# Nanobody mutations against a DUF427 domain-containing protein

Target, a DUF427 domain-containing protein from Alphaproteobacteria: MPMSILKIYPAQGTWVVRAGGSVIGESTRALELVQRDWPFVIYFPREDIAGAVLDPSPRKLECDDRGTGEFFHVSSPEGLIENAAYSITAPHDGAEQLKDYLAFDAGKVTVERV

Starting nanobody: QVQLVESGGGLVQPGGSLRLSCAASGFTFRNSNMNWVRQPPGKGLEWVSGISGKDGRTVYADSVEGRFTIIRDNDKKMVYLQMTSLKTEDTAVYYCAKDPMGFFTTGGSGYEHEGQGTQVTVSS

In silico complex, binder last:
Amino acid sequence: MPMSILKIYPAQGTWVVRAGGSVIGESTRALELVQRDWPFVIYFPREDIAGAVLDPSPRKLECDDRGTGEFFHVSSPEGLIENAAYSITAPHDGAEQLKDYLAFDAGKVTVERV
Amino acid sequence: QVQLVESGGGLVQPGGSLRLSCAASGFTFRNSNMNWVRQPPGKGLEWVSGISGKDGRTVYADSVEGRFTIIRDNDKKMVYLQMTSLKTEDTAVYYCAKDPMGFFTTGGSGYEHEGQGTQVTVSS
């Protein structure tokens, strides 16, 4: 099966990340990753996310389409949300723009356009 | 914590059908993209199919498109894989997987699975 082509665009508008109801990040410079007809994923510049709530995880990110990297736990007022964020530190070809950006698990935290 | 429990595997003849089930807990199921991946004997993990949490869109590997159907039930927090026209090449341990990355990855070892999987054997 051939590798999918990744398309990366500036995400329109202002995007926020909420953990336990608290805004932990806000960006007008997020990136939107589109792959085939699949749902898009929003990637945030690291400086637009509150670094103090990100705790390194021993879990490694390995993704054939995007590259390798690391996971982070997200601290919230209600407790630690395990492996709720990730970053691609060694991107594959076609994913270089995503290097060191942060993305989030929508099953664990909220990512929304405001 | 994320928990995924697969069932429904078995021995079938080529051309046969099976329906796999996956019971999920420990995360916001309706917001999560869910996948089936498989590990053929002596090989690495191979992505099979995915279903979006956002809009229910489904995607399939070329090798199974037209034969397999992925289905989700948000009320029961279940994912199913309806397999038809099974081939010997479909023999594998099948795993249900949650994609933390927000959309489907089309291969490799990037998927995470928490269960023991369910064995599907297609043999005459």
């Amino acid at each position: 099966m051939p590798m999918s082509i990744l398309k990366i665009y500036p995400a329109q508008g202002t995007w926020v990340v909420r953990a336990g109801g608290s805004v932990i990040g806000e960006s007008t410079r997020a990136l939107e990753l589109v792959q085939r007809d699949w749902p898009f994923v929003i990637y945030f510049p690291r400086e637009d996310i509150a670094g103090a709530v990100l705790d390194p995880s021993p879990r490694k990110l390995e993704c054939d389409d995007r590259g390798t990297g690391e996971f982070f736990h997200v601290s919230s007022p209600e407790g630690l949300i395990e492996n709720a964020a990730y970053s691609i530190t060694a991107p594959h070809d076609g994913a270089e723009q995503l290097k060191d950006y942060l993305a989030f698990d929508a099953g664990k935290v909220t990512v929304e356009r405001v | 914590q994320v928990q995924l429990v697969e069932s429904g595997g078995g021995l079938v003849q080529p051309g046969g059908s099976l329906r796999l089930s996956c019971a999920a807990s420990g995360f916001t199921f309706r917001n999560s993209n869910m996948n089936w991946v498989r590990q053929p004997p002596g090989k690495g993990l191979e992505w099979v199919s995915g279903i979006s949490g956002k809009d229910g869109r489904t995607v399939y590997a070329d090798s199974v498109e037209g034969r397999f159907t992925i289905i989700r039930d948000n009320d029961k927090k279940m994912v199913y894989l309806q397999m038809t026209s099974l081939k010997t090449e479909d023999t594998a341990v099948y795993y249900c997987a949650k994609d933390p990355m927000g959309f489907f990855t089309t291969g490799g070892s990037g998927y995470e699975h928490e269960g023991q999987g369910t064995q599907v054997t297609v043999s005459s």

All structures and binding effects here were computed, not measured, and may be mistaken. Numbering is sequential along each chain and follows no antibody scheme.

The target site offered nonpolar surface at Trp38, Leu61, Cys63, Phe71 and Tyr86, alongside charged residues such as Arg59, Glu62 and Asp105. The nanobody engaged it mostly through CDR3, its third binding loop, while CDR1 reached target Gly107 and CDR2 met the loop around target Trp38. Each mutant was built on and compared with the reference, the best design so far, initially the starting nanobody.

## 1. G102F

Predicted binding was weaker with G102F in CDR3. Binder Gly102 had grazed target Pro39 and Val41, and the mutant could not be placed reliably. There may have been no room for a ring.

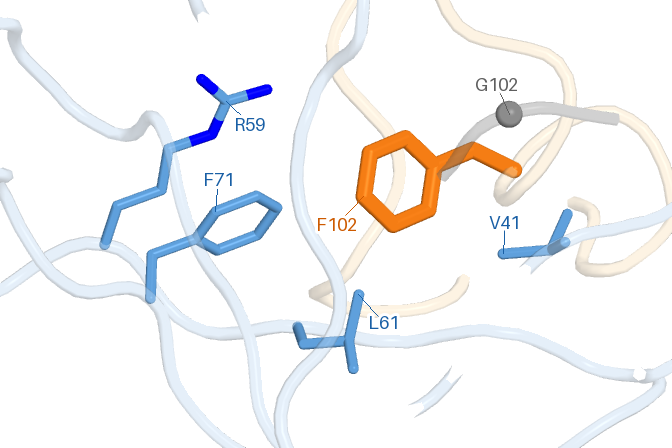
G102F overlaid on the reference pose near target Val41, Leu61 and Phe71, with the old residue gray, the new orange and the target blue. Here and below, any dashes link polar atoms that lie close in one sampled model; some don't hold up in repeat predictions, and the text doesn't count them.

## 2. S32E, T105Y

Together, S32E and T105Y weakened predicted binding. Binder Ser32 had lightly touched target Gly107, while binder Thr105 had rested against target Cys63. Both side chains grew, but without a trustworthy pose neither could be singled out.

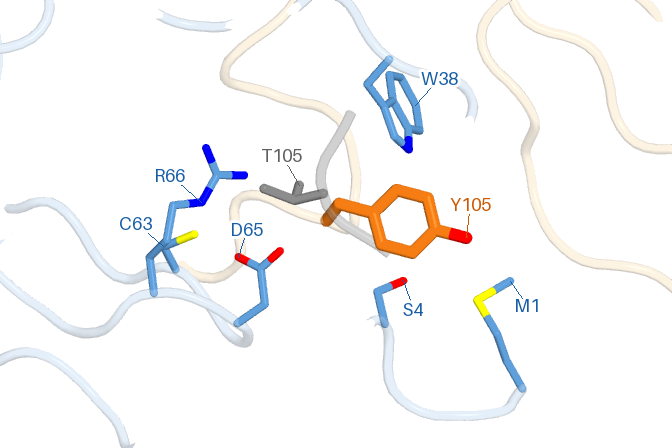
T105Y with target Trp38, Cys63, Asp65 and Arg66.

## 3. G108L, S109N

G108L and S109N left predicted binding about the same and were not kept. Binder Gly108 had skimmed target Asp64, and leucine found no lasting partner. At binder position 109, a hydrogen bond to target Glu62 became a packing contact, with no evident net benefit.

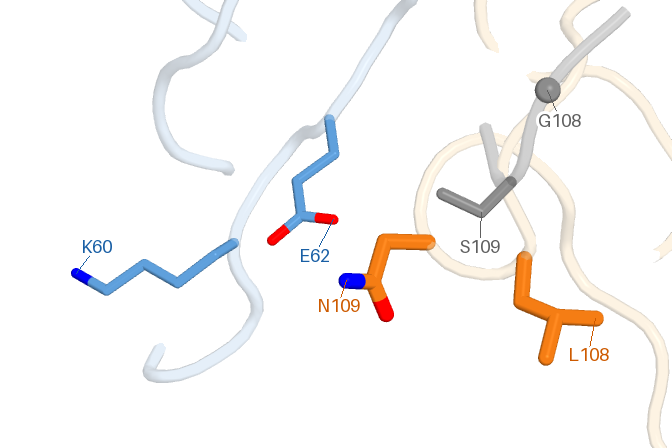
S109N and G108L near target Lys60 and Glu62, with the reference overlaid on the mutant pose.

## 4. S32N, S52G, F103V

The mutant carrying S32N, S52G and F103V had weaker predicted binding. Binder Phe103 had lain against target Leu33, Gln35, Trp38 and Arg66, and binder Ser52 against target Pro39. Shrinking both plausibly cost packing, though the pose was uncertain and S32N may have contributed.

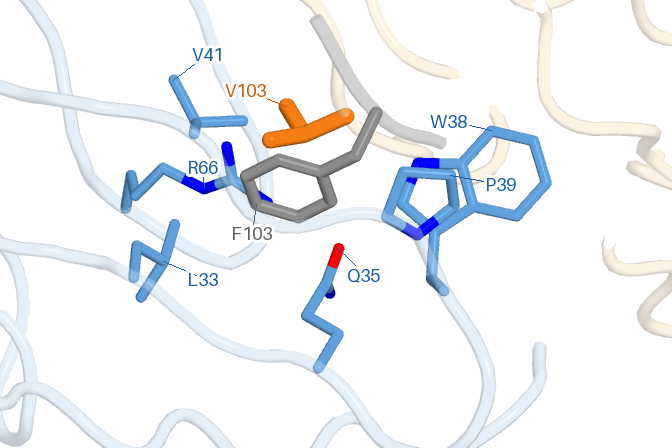
F103V among target Leu33, Gln35, Trp38 and Arg66.

## 5. T28A, N31S

Two CDR1 mutations, T28A and N31S, made predicted binding weaker. Binder Thr28 had hydrogen-bonded to target Gly107 through both backbone and side chain, and binder Asn31 had brushed target Ala106 and Gly107. Smaller residues may have covered this loop less well, but no dependable pose emerged.

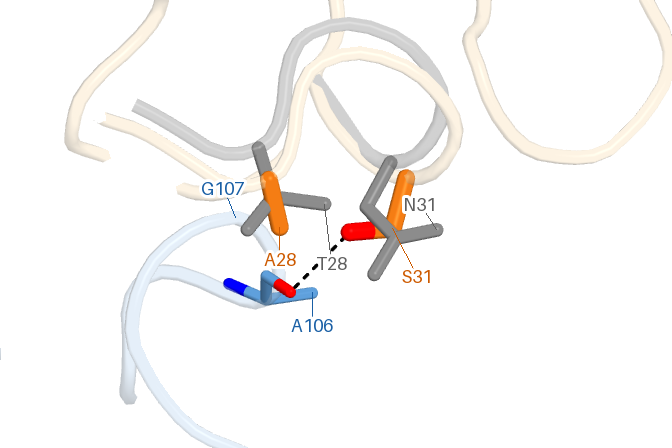
T28A and N31S beside target Ala106 and Gly107.

## 6. M101Q, G102D, T106I

Predicted binding weakened with M101Q, G102D and T106I. Binder Met101 had nestled among target Leu61, Cys63, Arg66 and Tyr86, whereas the other two residues made only glancing contact. An amide with a neighbouring charge probably suited this largely nonpolar patch poorly, although the mutant's placement was unresolved.

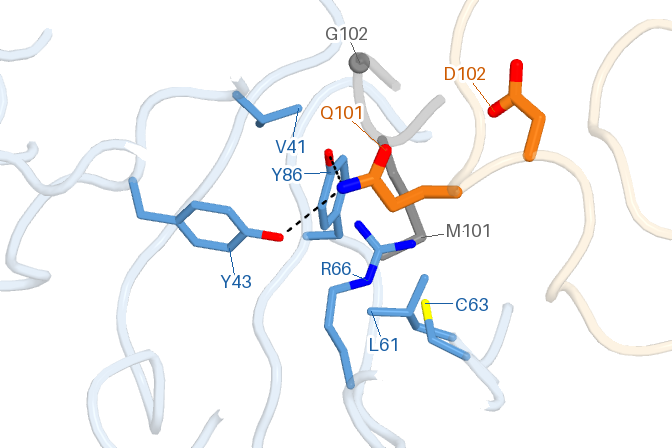
M101Q and G102D with target Leu61, Cys63, Arg66 and Tyr86.

## 7. S32Q

S32Q alone gave weaker predicted binding. Binder Ser32 had scarcely reached target Gly107, so lost contact explained little. Glutamate, asparagine and glutamine here had all appeared in mutants with unreliable poses, suggesting limited space.

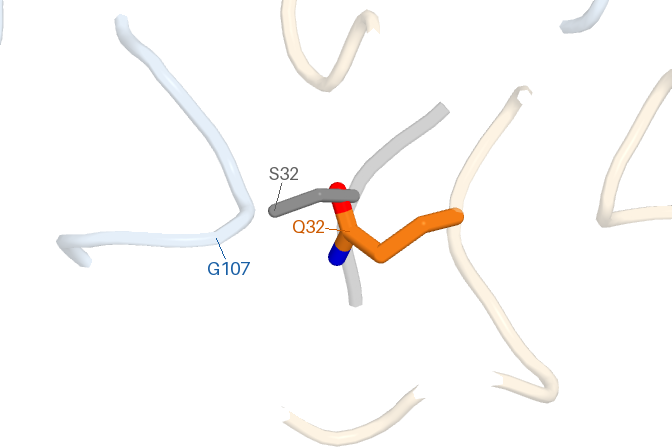
S32Q near target Gly107.

## 8. F104W, G108V

With F104W and G108V, predicted binding was essentially unchanged, and the reference stayed. Binder Phe104 had leaned on target Trp38, and binder Gly108 had grazed target Asp64. Tryptophan might have preserved the aromatic contact, but an uncertain pose left that in doubt.

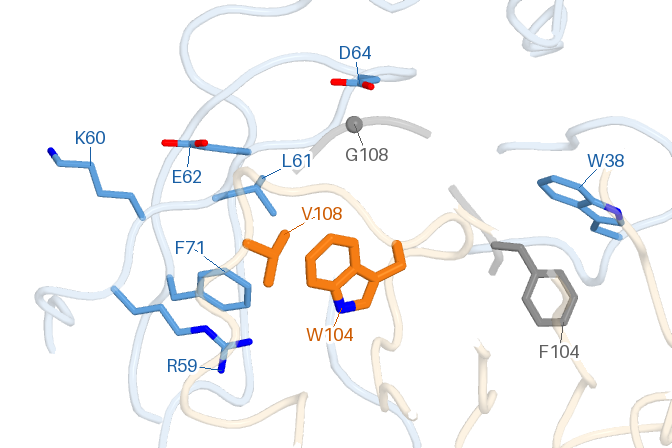
F104W and G108V overlaid on the reference pose, with target Trp38, Glu62 and Asp64.

## 9. N31Y, F103I, G107D

Combining N31Y, F103I and G107D weakened predicted binding. The binder lost the ring that had met target Leu33 and Trp38, and gained an acid at position 107, previously close to target Asp64. Repulsion was possible, as was crowding by binder Tyr31, but no reliable pose distinguished these causes.

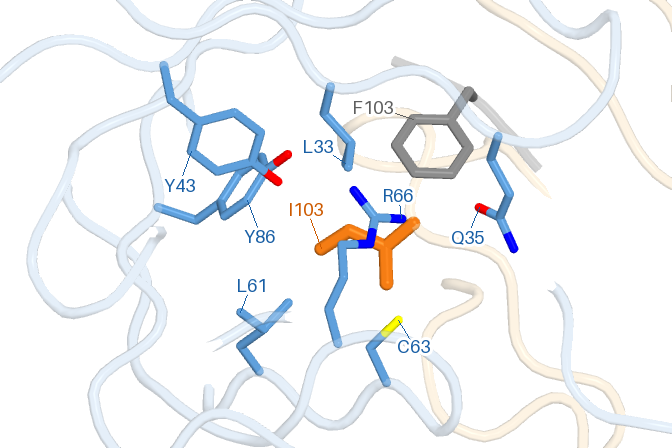
F103I overlaid on the reference pose, with target Leu33, Gln35 and Arg66.

## 10. T28I, R57F, G110N

Predicted binding was stronger with T28I, R57F and G110N, and this mutant became the reference. Binder Ile28 kept the backbone hydrogen bond and packing with target Gly107, so the threonine hydroxyl appeared dispensable. In CDR2, Phe57 gave up arginine's hydrogen bond to target Asp37 but lay against both Asp37 and Trp38, offering the indole an aromatic partner.

Binder Asn110 still hydrogen-bonded to target Glu62 and added a backbone hydrogen bond to target Arg59. Elsewhere, binder Asn31 settled against target Ala106, and binder Met101 left target Arg66. No single mutation could be credited.

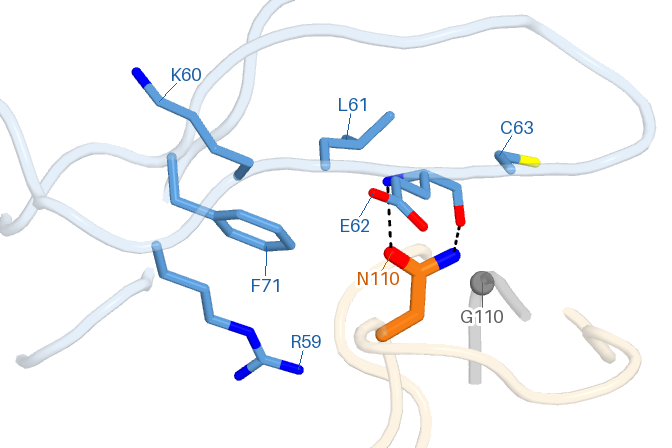
G110N with target Arg59, Leu61, Glu62 and Cys63.

## 11. F103I, F104Y

F103I and F104Y made predicted binding much stronger, and both were carried forward. Binder Ile103 retained target Arg66 but released Trp38. Binder Tyr104 stayed on target Trp38, reached Met1 and hydrogen-bonded through its backbone to Gln35.

The backbone of binder Gly102 also bonded to target Gln35, while binder Asn33 and Ser52 closed in on target Trp38. The pair may have reseated CDR3. Since F103I had also appeared in mutant 9, its value possibly depended on its companions.

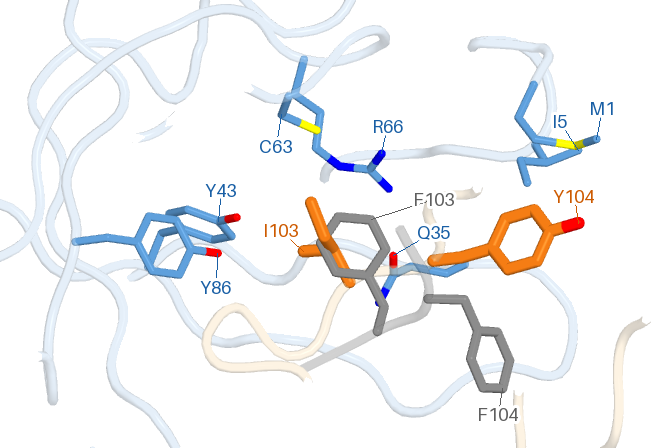
F103I and F104Y with target Met1, Gln35 and Arg66.

## 12. N110W

N110W strengthened predicted binding and joined the reference. Binder Trp110 kept the backbone hydrogen bond to target Arg59 and the packing against Cys63, but lost asparagine's contacts with target Glu62. The indole may have buried more surface, though the contacts alone did not explain the gain.

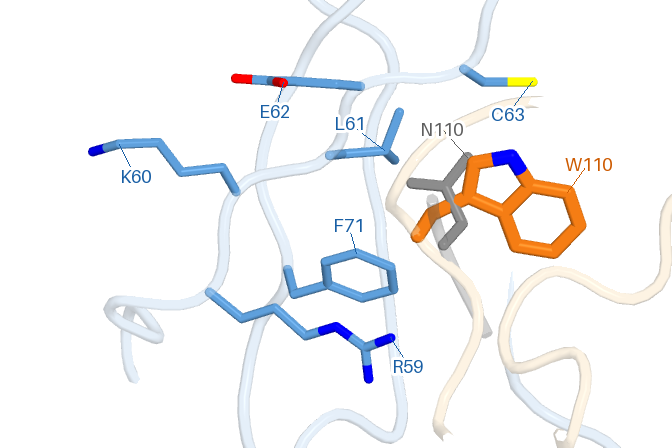
N110W with target Arg59, Glu62 and Cys63.

## 13. S52Y, T105H, W110I

Predicted binding became much weaker with S52Y, T105H and W110I. Binder Tyr52 touched target Asp37 in place of Trp38 and Pro39, perhaps being too large for serine's niche. Binder His105 lost threonine's hydrogen bond to target Asp65, and binder Ile110 no longer reached target Cys63. Other losses, including binder Phe57 against target Trp38, suggested a wider shift.

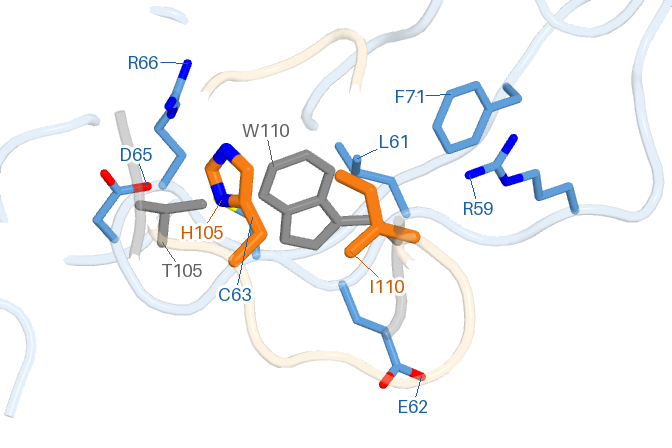
W110I and T105H with target Arg59, Cys63 and Asp65.

## 14. P100K

On its own, P100K gave far weaker predicted binding. Binder Pro100 had sat against target Phe71, and the mutant had no credible pose. A flexible, charged lysine probably sacrificed both this nonpolar contact and proline's restraint on CDR3.

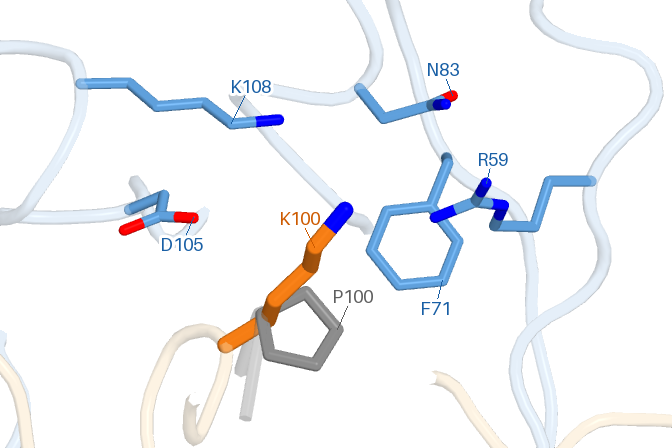
P100K with target Arg59, Phe71, Asp105 and Lys108.

## 15. N33M, V59M

N33M with V59M greatly weakened predicted binding. Both positions still touched target Trp38, and binder Met59 exchanged target Met1 for Pro2. However, binder Met101, Tyr104 and Thr105 lost their hydrogen bonds to target Tyr86, Gln35 and Asp65, respectively. The longer side chains may have nudged CDR3 out of place.

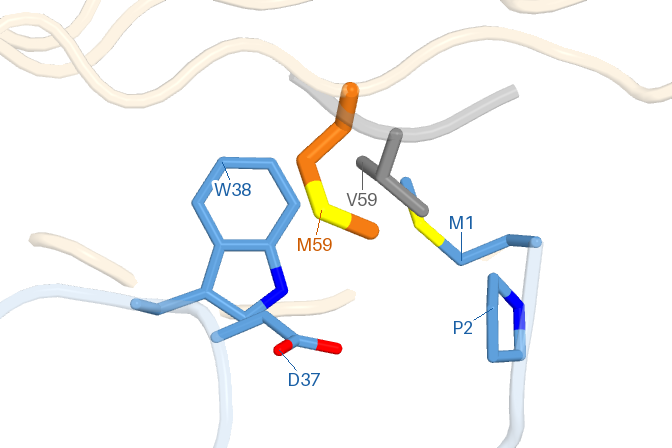
V59M with target Met1, Pro2 and Trp38.

## 16. E112T

Predicted binding was much weaker after E112T. Binder Glu112, late in CDR3, had formed salt bridges with target Arg59 and Lys108, whereas the short, neutral threonine held no stable contact. Binder Pro100 also left target Phe71, and binder Met101 moved from target Leu61 toward Ala84 and Ala85. The salt bridges apparently outweighed any repulsion from nearby target Asp105.

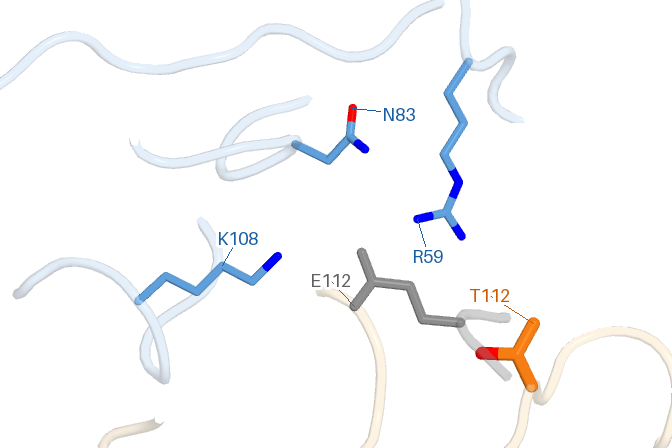
E112T with target Arg59, Asn83 and Lys108.

## 17. I28L, Y104R, Y111K

I28L, Y104R and Y111K together produced far weaker predicted binding. Binder Leu28 preserved the contacts with target Gly107. Binder Arg104 stayed on target Trp38 but traded Met1 and Gln35 for a hydrogen bond to the Arg36 backbone. Binder Lys111 met target Glu62 and lost the backbone bond to Arg59. Binder Met101 and Thr105 also shed contacts, suggesting that the added positive residues unsettled CDR3.

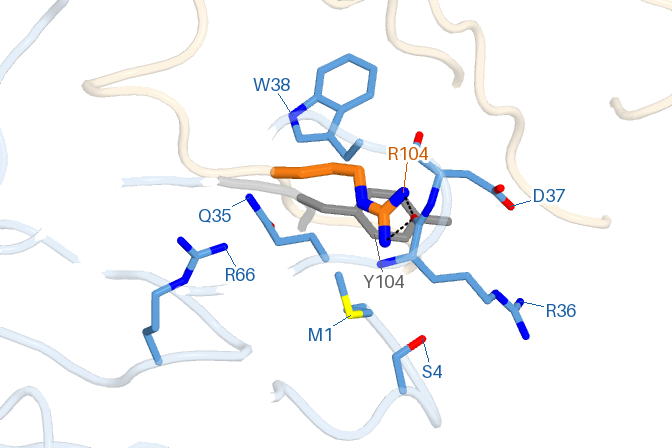
Y104R with target Met1, Gln35, Arg36 and Trp38.

## 18. S52M, I103L, W110H

The mutant with S52M, I103L and W110H showed much weaker predicted binding. Binder Met52 lost target Pro39, binder His110 lost target Cys63, and binder Leu103 shifted from target Arg66 toward Leu33 and Val41. New contacts, such as binder Lys54 on target Pro39, apparently did not offset losses that extended to binder Met101 on target Phe71.

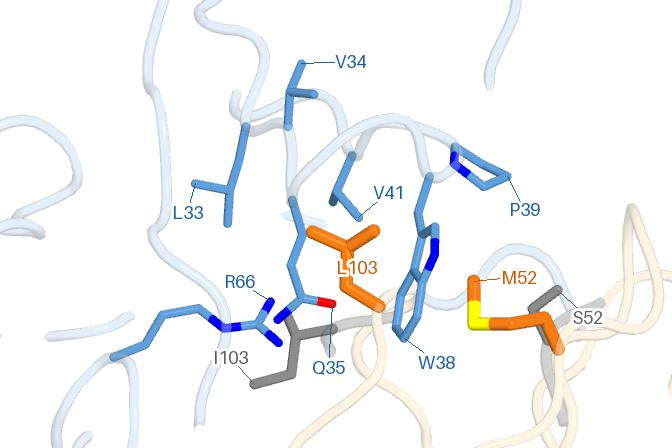
I103L and S52M with target Leu33, Gln35, Trp38 and Val41.

## The final design and what the target favors

Mutant 12 was the best design, carrying T28I, R57F, F103I, F104Y and G110W (by way of asparagine). Its predicted binding was much stronger than the starting nanobody's, and its interface was modelled with confidence.

Final sequence: QVQLVESGGGLVQPGGSLRLSCAASGFIFRNSNMNWVRQPPGKGLEWVSGISGKDGFTVYADSVEGRFTIIRDNDKKMVYLQMTSLKTEDTAVYYCAKDPMGIYTTGGSWYEHEGQGTQVTVSS

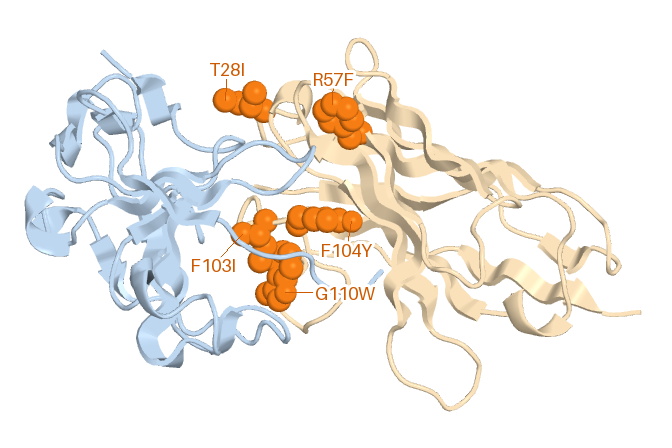
The final complex, with the target pale blue, the binder pale orange and side chains that differ from the start as orange spheres.

The predictions favored a nonpolar CDR3 centre, with binder Pro100 on target Phe71 and binder Met101 among target Leu61, Cys63, Phe71 and Tyr86. They also favored an acid at binder position 112, facing target Arg59 and Lys108, and tryptophan at binder position 110 beside target Cys63. Binder Lys98 paired with target Asp105 but was never varied.

Around target Trp38 and Gln35, the preferred binder combined aromatic Phe57 and Tyr104, branched Ile103 and compact residues at 33, 52 and 59. Binder Thr105 supplied a hydrogen bond to target Asp65, and binder Ile28 held target Gly107 through its backbone. These preferences all came from grouped mutations and were less certain individually.

The predictions argued against enlarging binder Ser32, Ser52 or Gly102, placing polar or charged residues at binder positions 100 and 101, and removing the charge at 112. Keeping a local contact was not enough when CDR3 lost its hydrogen bonds elsewhere.